Student: The target is a bacterial lasso peptide biosynthesis B2 protein, or possibly one domain of it. The binder is a 63-residue minibinder.

Target sequence: MDNAMDAPTTPLPMTTKLRIAARVWLSFLRVVLRDPREPLPQFVARLGRVAPQRTERIAPIRLKGAVLRILRLGPWRPTCLANALVLYRLLHEQGDPAELVIGLPLAARDHQAHAWVELDGQDLGPFPGRQHSALARFS

Starting binder: QPLPFSREFLRALIIFAMLANTIFFLFIGPDDGDPEEEDEEEDRAYRRFWAAALRLFLAAAAQ

Predicted structure:
Amino acid sequence: MDNAMDAPTTPLPMTTKLRIAARVWLSFLRVVLRDPREPLPQFVARLGRVAPQRTERIAPIRLKGAVLRILRLGPWRPTCLANALVLYRLLHEQGDPAELVIGLPLAARDHQAHAWVELDGQDLGPFPGRQHSALARFS
Amino acid sequence: QPLPFSREFLRALIIFAMLANTIFFLFIGPDDGDPEEEDEEEDRAYRRFWAAALRLFLAAAAQ
Repeated sequence: MDNAMDAPTTPLPMTTKLRIAARVWLSFLRVVLRDPREPLPQFVARLGRVAPQRTERIAPIRLKGAVLRILRLGPWRPTCLANALVLYRLLHEQGDPAELVIGLPLAARDHQAHAWVELDGQDLGPFPGRQHSALARFS
Repeated sequence: QPLPFSREFLRALIIFAMLANTIFFLFIGPDDGDPEEEDEEEDRAYRRFWAAALRLFLAAAAQ
């Protein structure tokens, strides 16, 4: 029916952008301050157990863009998992039932795992899993 | 005079970097484009912005 290419593109109000930025910062803090002894599936479930906010829904591609741009830290860039967890939390905060996906490279034995977010079967990244096969899904 | 590379300096630089990226997101960068698409204008604007921001940070740190 509708897709991202057909949707109207209107500029976000500055107040909305400020809220998105604050949510990225807070979600990033939750991710970097997590107890490393907590297993990932339990942490992901806890991240997703958030009461949906009473704000307008933001197109997921715009949330992806905010995460990638704010966390563009060059040599200190957070891992694909950290970026995915931040986007996952933002989506759940607005009631979107995103999944965190962990995958392995299609052609490699070197076991470089990759993490990304999917919503309604759509790969939202923020670093896409195009060259990976899903191993596990969490929500 | 050479700049210090203490833990405090590095931590401050990382926080500043996130803040600078936030300012770029709020006022300069696009809010409707797919970030996976190549955008030479955004890339140039980002590099220009960051060059200026880094100069200001280093000048303040050199005090």

What is the site like?

Tutor: It is mostly helical, with adjoining loops. The target presents hydrophobic residues such as Trp25, Ile70 and Trp76 beside basic ones such as Lys17, Lys64, Arg69 and Arg72. All structures and binding effects here are computed, not measured. Substitutions are in the binder and go onto the template, the best design so far.

Student: If p.Pro35Ala and p.Glu42Asp were the only differences from the start, would binding remain the same?

Tutor: No, it is predicted to fall sharply. The binder's loop Pro35 rests against target Lys64, Gly65 and Leu68, whereas alanine makes no lasting contact. Asp42, in the second helix, keeps the salt bridges to target Arg69 and Arg72, so the proline seems the likelier loss.

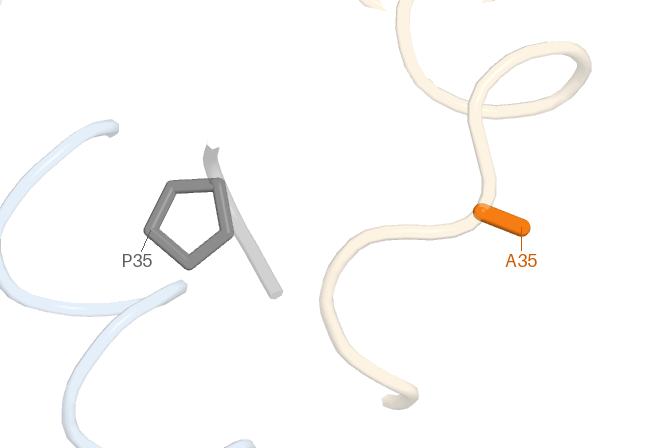
The p.Pro35Ala substitution, with the old binder laid onto the new pose, the old side chain gray and the new orange; target residues, blue elsewhere, are too distant to draw. Each close-up shows one of several predicted models, with close polar atoms joined by dashes; some don't hold up in repeat predictions, and the text doesn't count them.

Student: True or false: p.Pro35Val with p.Tyr46Phe would boost affinity.

Tutor: False; predicted affinity plunges. Valine also loses the proline's contacts, perhaps because the rigid ring shapes the loop. In the second helix, Phe46 still touches target Arg72 but lacks the hydroxyl that bonds to its backbone.

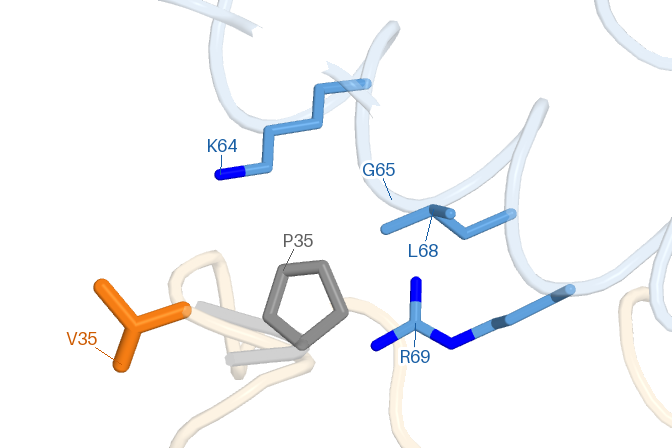
The p.Pro35Val substitution near target Lys64, Gly65, Leu68 and Arg69.

Student: Is the p.Asn21Asp, p.Leu26Val design worse at binding than the template?

Tutor: Yes, it is predicted to be worse. Both sit in the first helix. Val26 keeps leucine's contacts with target Met14, Lys17 and Leu18. Asp21 trades a hydrogen bond to the target's Ile70 backbone for one to Leu73. Unlike asparagine, its side chain cannot donate to a carbonyl, which may matter.

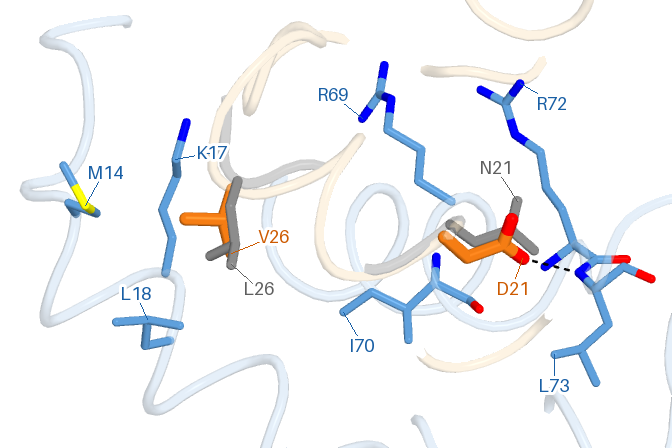
The p.Asn21Asp and p.Leu26Val substitutions with target Met14, Lys17, Leu18, Ile70, Arg72 and Leu73.

Student: With p.Asp31Met and p.Glu36Phe in the loop, would binding stay the same?

Tutor: Yes, roughly, in the prediction. Met31 gives up salt bridges to target Lys17 and Arg62 but lies against Leu12, Arg62 and Ala66. Phe36 loses those to target Lys64 and Arg130. The new packing, and a bridge from binder Asp32 to target Arg62, may compensate.

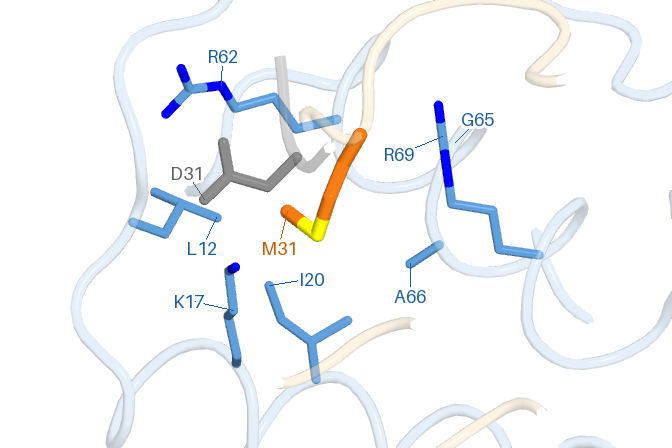
The p.Asp31Met substitution among target Leu12, Lys17, Arg62 and Ala66.

Student: True or false: p.Phe25Trp with p.Gly29Ala would raise affinity.

Tutor: True, predicted affinity goes up, and this becomes the template. In the first helix, the binder's Trp25 keeps phenylalanine's contacts with target Lys17, Ile20, Ala66 and Ile70, and adds Arg69 and a backbone hydrogen bond to Lys17. Loop Ala29 also reaches target Arg69. Both plausibly fill space, but their contributions cannot be separated.

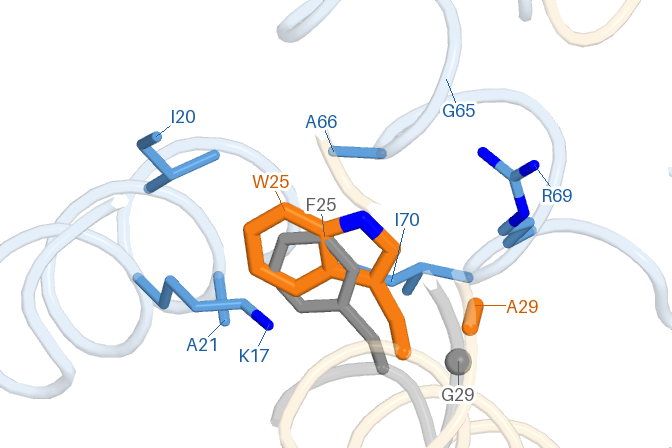
The p.Phe25Trp and p.Gly29Ala substitutions with target Lys17, Ile20, Ala66, Arg69 and Ile70.

Student: Does the p.Leu19Trp, p.Ala29Met design bind less well than the template?

Tutor: Yes, far less well by prediction. Trp19, in the first helix, gains contact with target Trp25, but Met29 only grazes target Arg69, where alanine nestles. Binder Asp31 also loses its bridge to target Lys17. The extra bulk may disturb the fit.

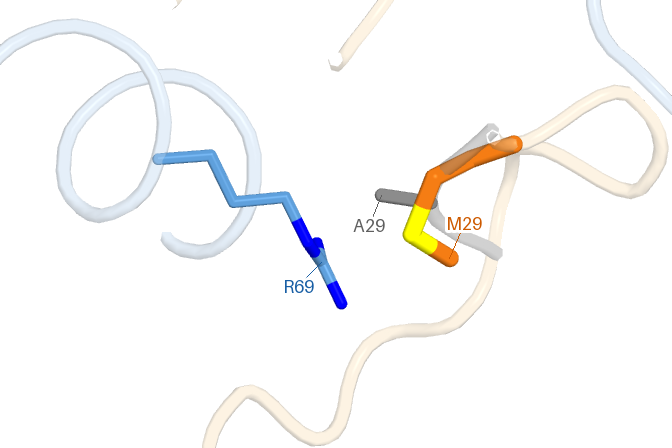
The p.Ala29Met substitution beside target Arg69.

Student: Would p.Met18Gln and p.Glu36Asp leave binding unchanged?

Tutor: No, it is expected to decrease. The first helix's Met18 lies against target Trp25, Phe28 and Ile70, while polar glutamine touches Trp25 and Leu73, probably a poorer match for this oily patch. The shorter Asp36 keeps the bridge to target Lys64 but loses Arg130.

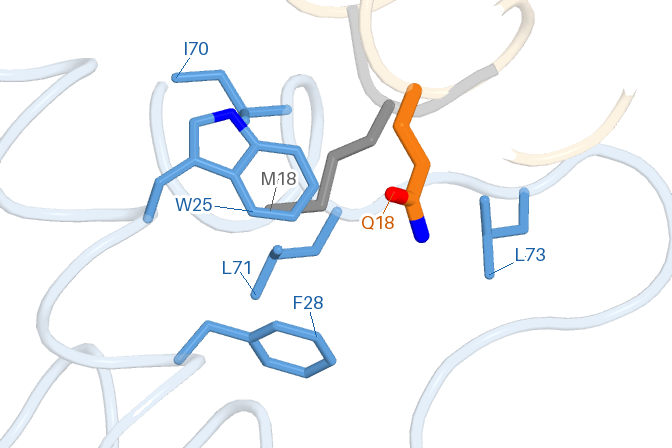
The p.Met18Gln substitution among target Trp25, Phe28, Ile70 and Leu73.

Student: True or false: p.Ala29Thr with p.Tyr46Phe would strengthen binding.

Tutor: False; computed affinity goes down. Thr29 still touches target Arg69, while Phe46 again lacks the hydrogen bond to the target's Arg72 backbone. That points to the hydroxyl, without clearing the threonine.

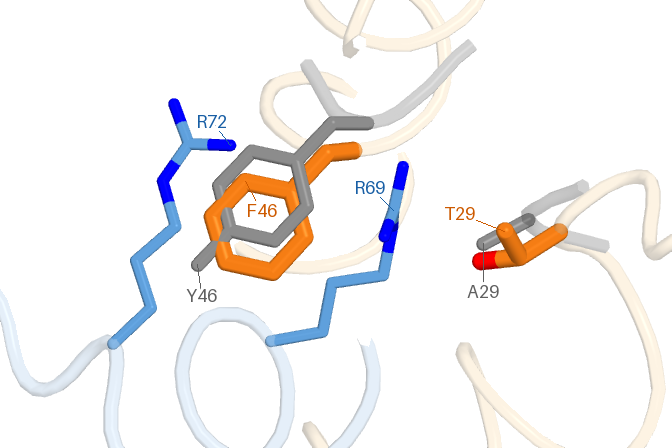
The p.Ala29Thr and p.Tyr46Phe substitutions with target Arg69 and Arg72.

Student: Is the p.Ile14Asn, p.Glu36Asp design a weaker binder?

Tutor: No, it is predicted to be about equivalent. Asn14, in the first helix, touches target Trp76 as isoleucine does, and Asp36 again bridges only to target Lys64. Since Asp36 is tolerated here, Gln18 probably explains the earlier decline.

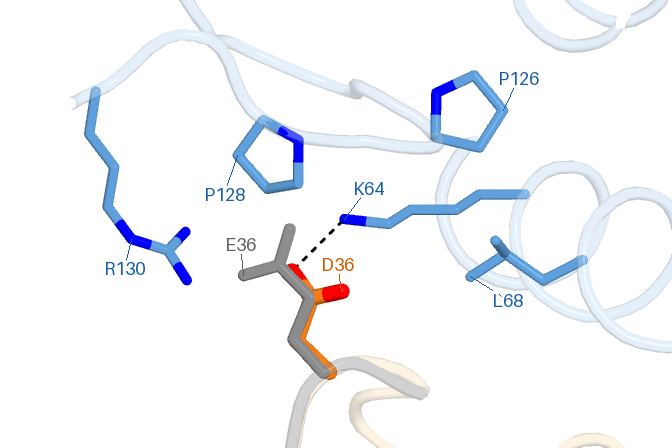
The p.Glu36Asp substitution near target Lys64, Pro128 and Arg130.

Student: If p.Trp25Met and p.Glu42Tyr were the only changes, would binding hold steady?

Tutor: No, the prediction is a large decrease. Met25 loses contact with target Ile20 and Arg69, and the backbone bond to Lys17. Tyr42 replaces salt bridges to target Arg69 and Arg72 with a hydrogen bond and packing at Arg69. Losing either the broad ring or the charge could be costly.

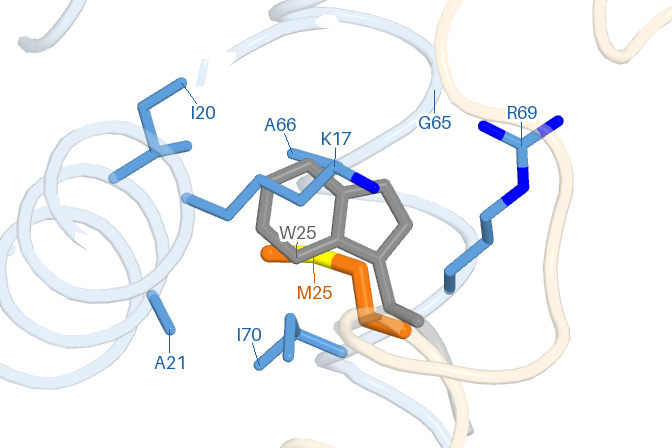
The p.Trp25Met substitution among target Lys17, Ile20, Ala66, Arg69 and Ile70.

Student: True or false: p.Pro30Arg with p.Pro35Arg would boost affinity.

Tutor: False; modelled affinity drops. Loop residue 30 gains a backbone hydrogen bond to target Arg69. But Arg35 abandons proline's seat on target Ile61, Lys64, Gly65 and Leu68 and approaches Arg69 and Arg72, where like charges presumably repel.

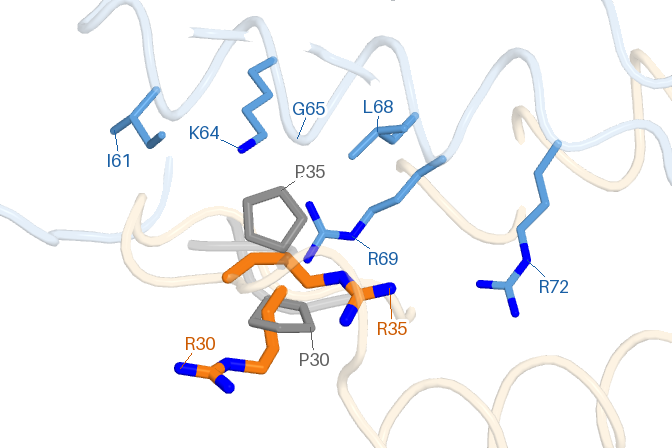
The p.Pro30Arg and p.Pro35Arg substitutions near target Lys64, Leu68, Arg69 and Arg72.

Student: Is binding worse with p.Asp31Glu and p.Asp32Ile?

Tutor: No, it is predicted to be much the same. Glu31 preserves the bridges to target Lys17 and Arg62 and the bond to Leu12's backbone. Ile32 only brushes target Thr9, which aspartate rests on, so that loop contact appears dispensable.

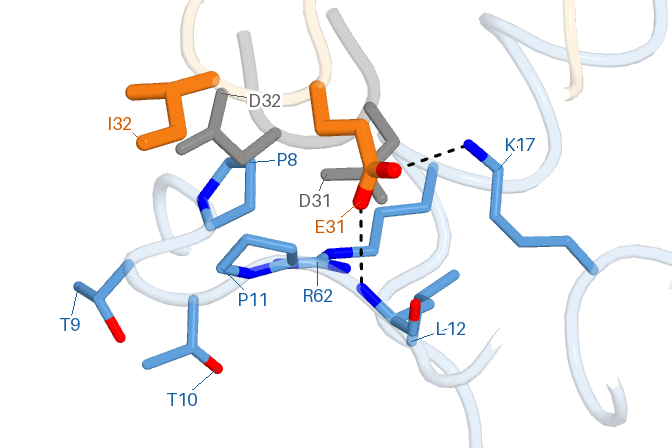
The p.Asp31Glu and p.Asp32Ile substitutions with target Thr9, Leu12, Lys17 and Arg62.

Student: Would binding remain the same with p.Asn21Ser and p.Leu26Val?

Tutor: Yes, approximately, according to the prediction. Ser21 keeps the hydrogen bond to the target's Arg72 backbone, though not Ile70's, and Val26 retains leucine's contacts. So the earlier decline with Val26 more likely reflects Asp21's charge than the lost Ile70 bond.

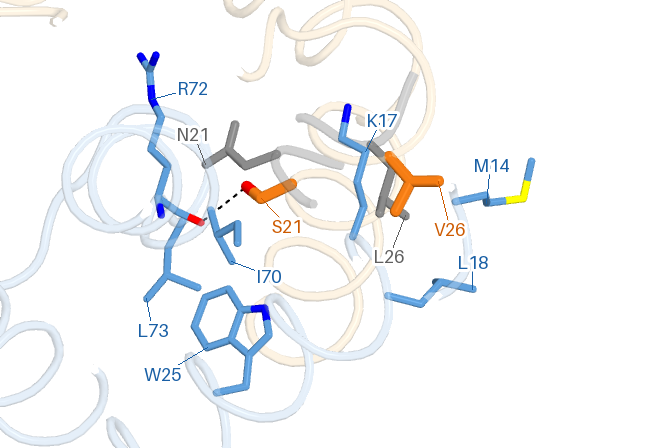
The p.Asn21Ser and p.Leu26Val substitutions with target Met14, Lys17, Leu18, Ile70 and Arg72.

Student: True or false: p.Asn21Asp with p.Trp25Tyr would improve binding.

Tutor: False; predicted affinity falls. Asp21 bonds to the target's Leu73 backbone instead of Ile70 and Arg72, and the smaller Tyr25 misses target Ile20. This fits a preference for a neutral residue 21, though the ring may contribute.

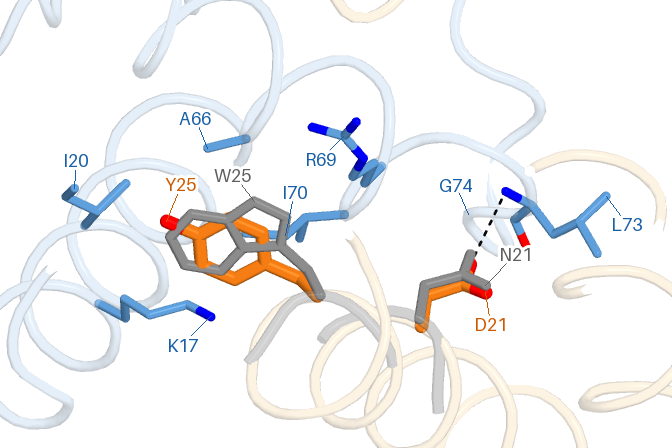
The p.Asn21Asp and p.Trp25Tyr substitutions with target Lys17, Ile20, Ile70 and Leu73.

Student: Is the p.Ile15Met, p.Tyr46Met design worse than the template?

Tutor: Yes, it is computed to bind less well. Met15, in the first helix, settles against target Trp25, which isoleucine hardly reaches. Met46 touches target Arg72 without bonding to its backbone, again suggesting that tyrosine's hydroxyl matters.

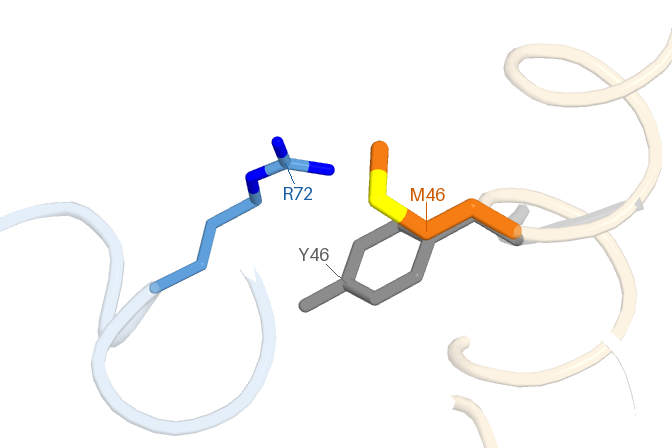
The p.Tyr46Met substitution beside target Arg72.

Student: If p.Thr22Leu and p.Asp32Tyr were the only differences, would binding be unchanged?

Tutor: No, it is predicted to weaken. The first helix's Thr22 hydrogen-bonds to target Trp25; leucine cannot, and only skims target Leu18 and Ala21. Tyr32 keeps the contact with target Thr9, making threonine's loss the likelier cause.

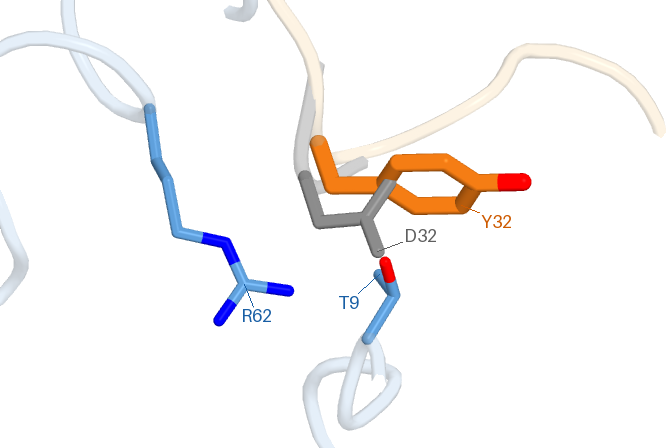
The p.Asp32Tyr substitution near target Thr9 and Arg62.

Student: True or false: p.Asp34Trp with p.Glu42Asp would increase affinity.

Tutor: False; predicted affinity drops steeply. Loop Asp34 touches target Ile61 and bridges to Lys64, whereas tryptophan lies on Leu68, Arg69 and Arg72. Binder Pro35 loses contacts, and Asp42 loses the arginine bridges. Asp42 keeps them in an earlier design, so the bulky ring may be displacing its neighbors.

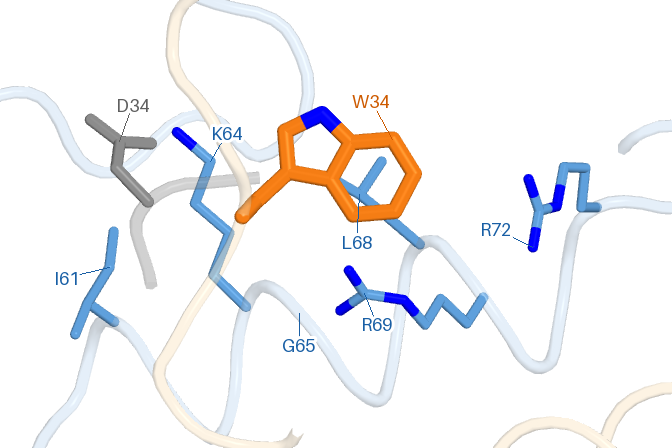
The p.Asp34Trp substitution near target Lys64, Leu68, Arg69 and Arg72.

Student: Is the p.Leu10Arg, p.Ala17Arg design a poorer binder?

Tutor: No, it is predicted to be better, and becomes the template. Both original first-helix residues scarcely reach the target. Arg10 now lies against target Trp76, while Arg17 touches target Leu73 and bonds to Arg72's backbone. Arginine's length and ability to pair with rings and carbonyls could explain either contribution.

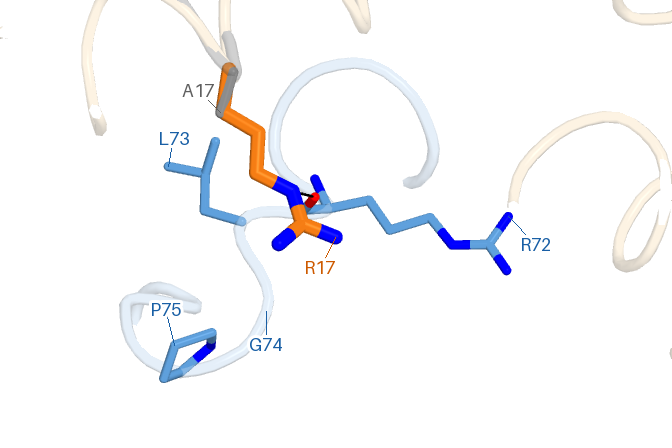
The p.Ala17Arg substitution beside target Arg72, Leu73, Gly74 and Pro75.

Student: With p.Ile14Pro and p.Arg17Ala, would binding remain the same?

Tutor: No, it is expected to decrease. Ala17 forfeits the bond to target Arg72 and most contact with Leu73. Pro14 still touches target Trp76, but binder Arg10 no longer does. Proline may distort the helix, so this does not isolate Arg17.

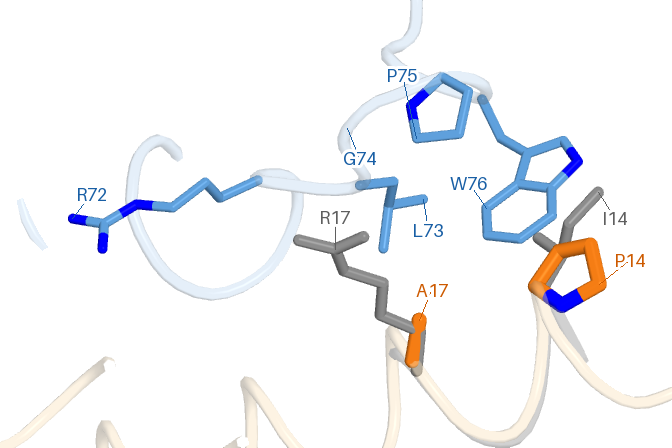
The p.Ile14Pro and p.Arg17Ala substitutions with target Arg72, Leu73 and Trp76.

Student: Which design is best overall?

Tutor: The one carrying p.Leu10Arg, p.Ala17Arg, p.Phe25Trp and p.Gly29Ala. It is predicted to bind far better than the start, with a confidently modelled interface.

Final binder: QPLPFSREFRRALIIFRMLANTIFWLFIAPDDGDPEEEDEEEDRAYRRFWAAALRLFLAAAAQ

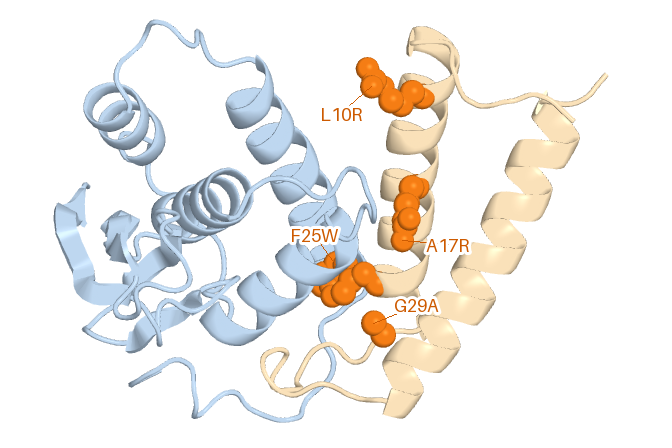
The final complex, with the target pale blue, the binder pale orange and side chains differing from the start as orange spheres.

Student: What does this target want from a binder?

Tutor: Substitutions come in pairs, so individual preferences are inferences. In the binder's first helix, the predictions favor arginines at 10 and 17, reaching target Trp76 and the Arg72 backbone. They favor hydrophobic Met18, neutral hydrogen-bonding residues at 21 and 22, and a broad tryptophan at 25 against target Ile20, Ala66 and Ile70.

In the binder's loop, they favor a small Ala29 and a rigid Pro35, while 31, 32 and 36 tolerate some variation. In the second helix, they favor Glu42 facing target Arg69, and Tyr46 bonding to the target's Arg72 backbone.

They argue against a negative charge at binder position 21, bulk at 29 or 34, removing the hydroxyl at 46, and replacing Pro35, whether with a small hydrophobic residue or a positive charge beside the target's arginines.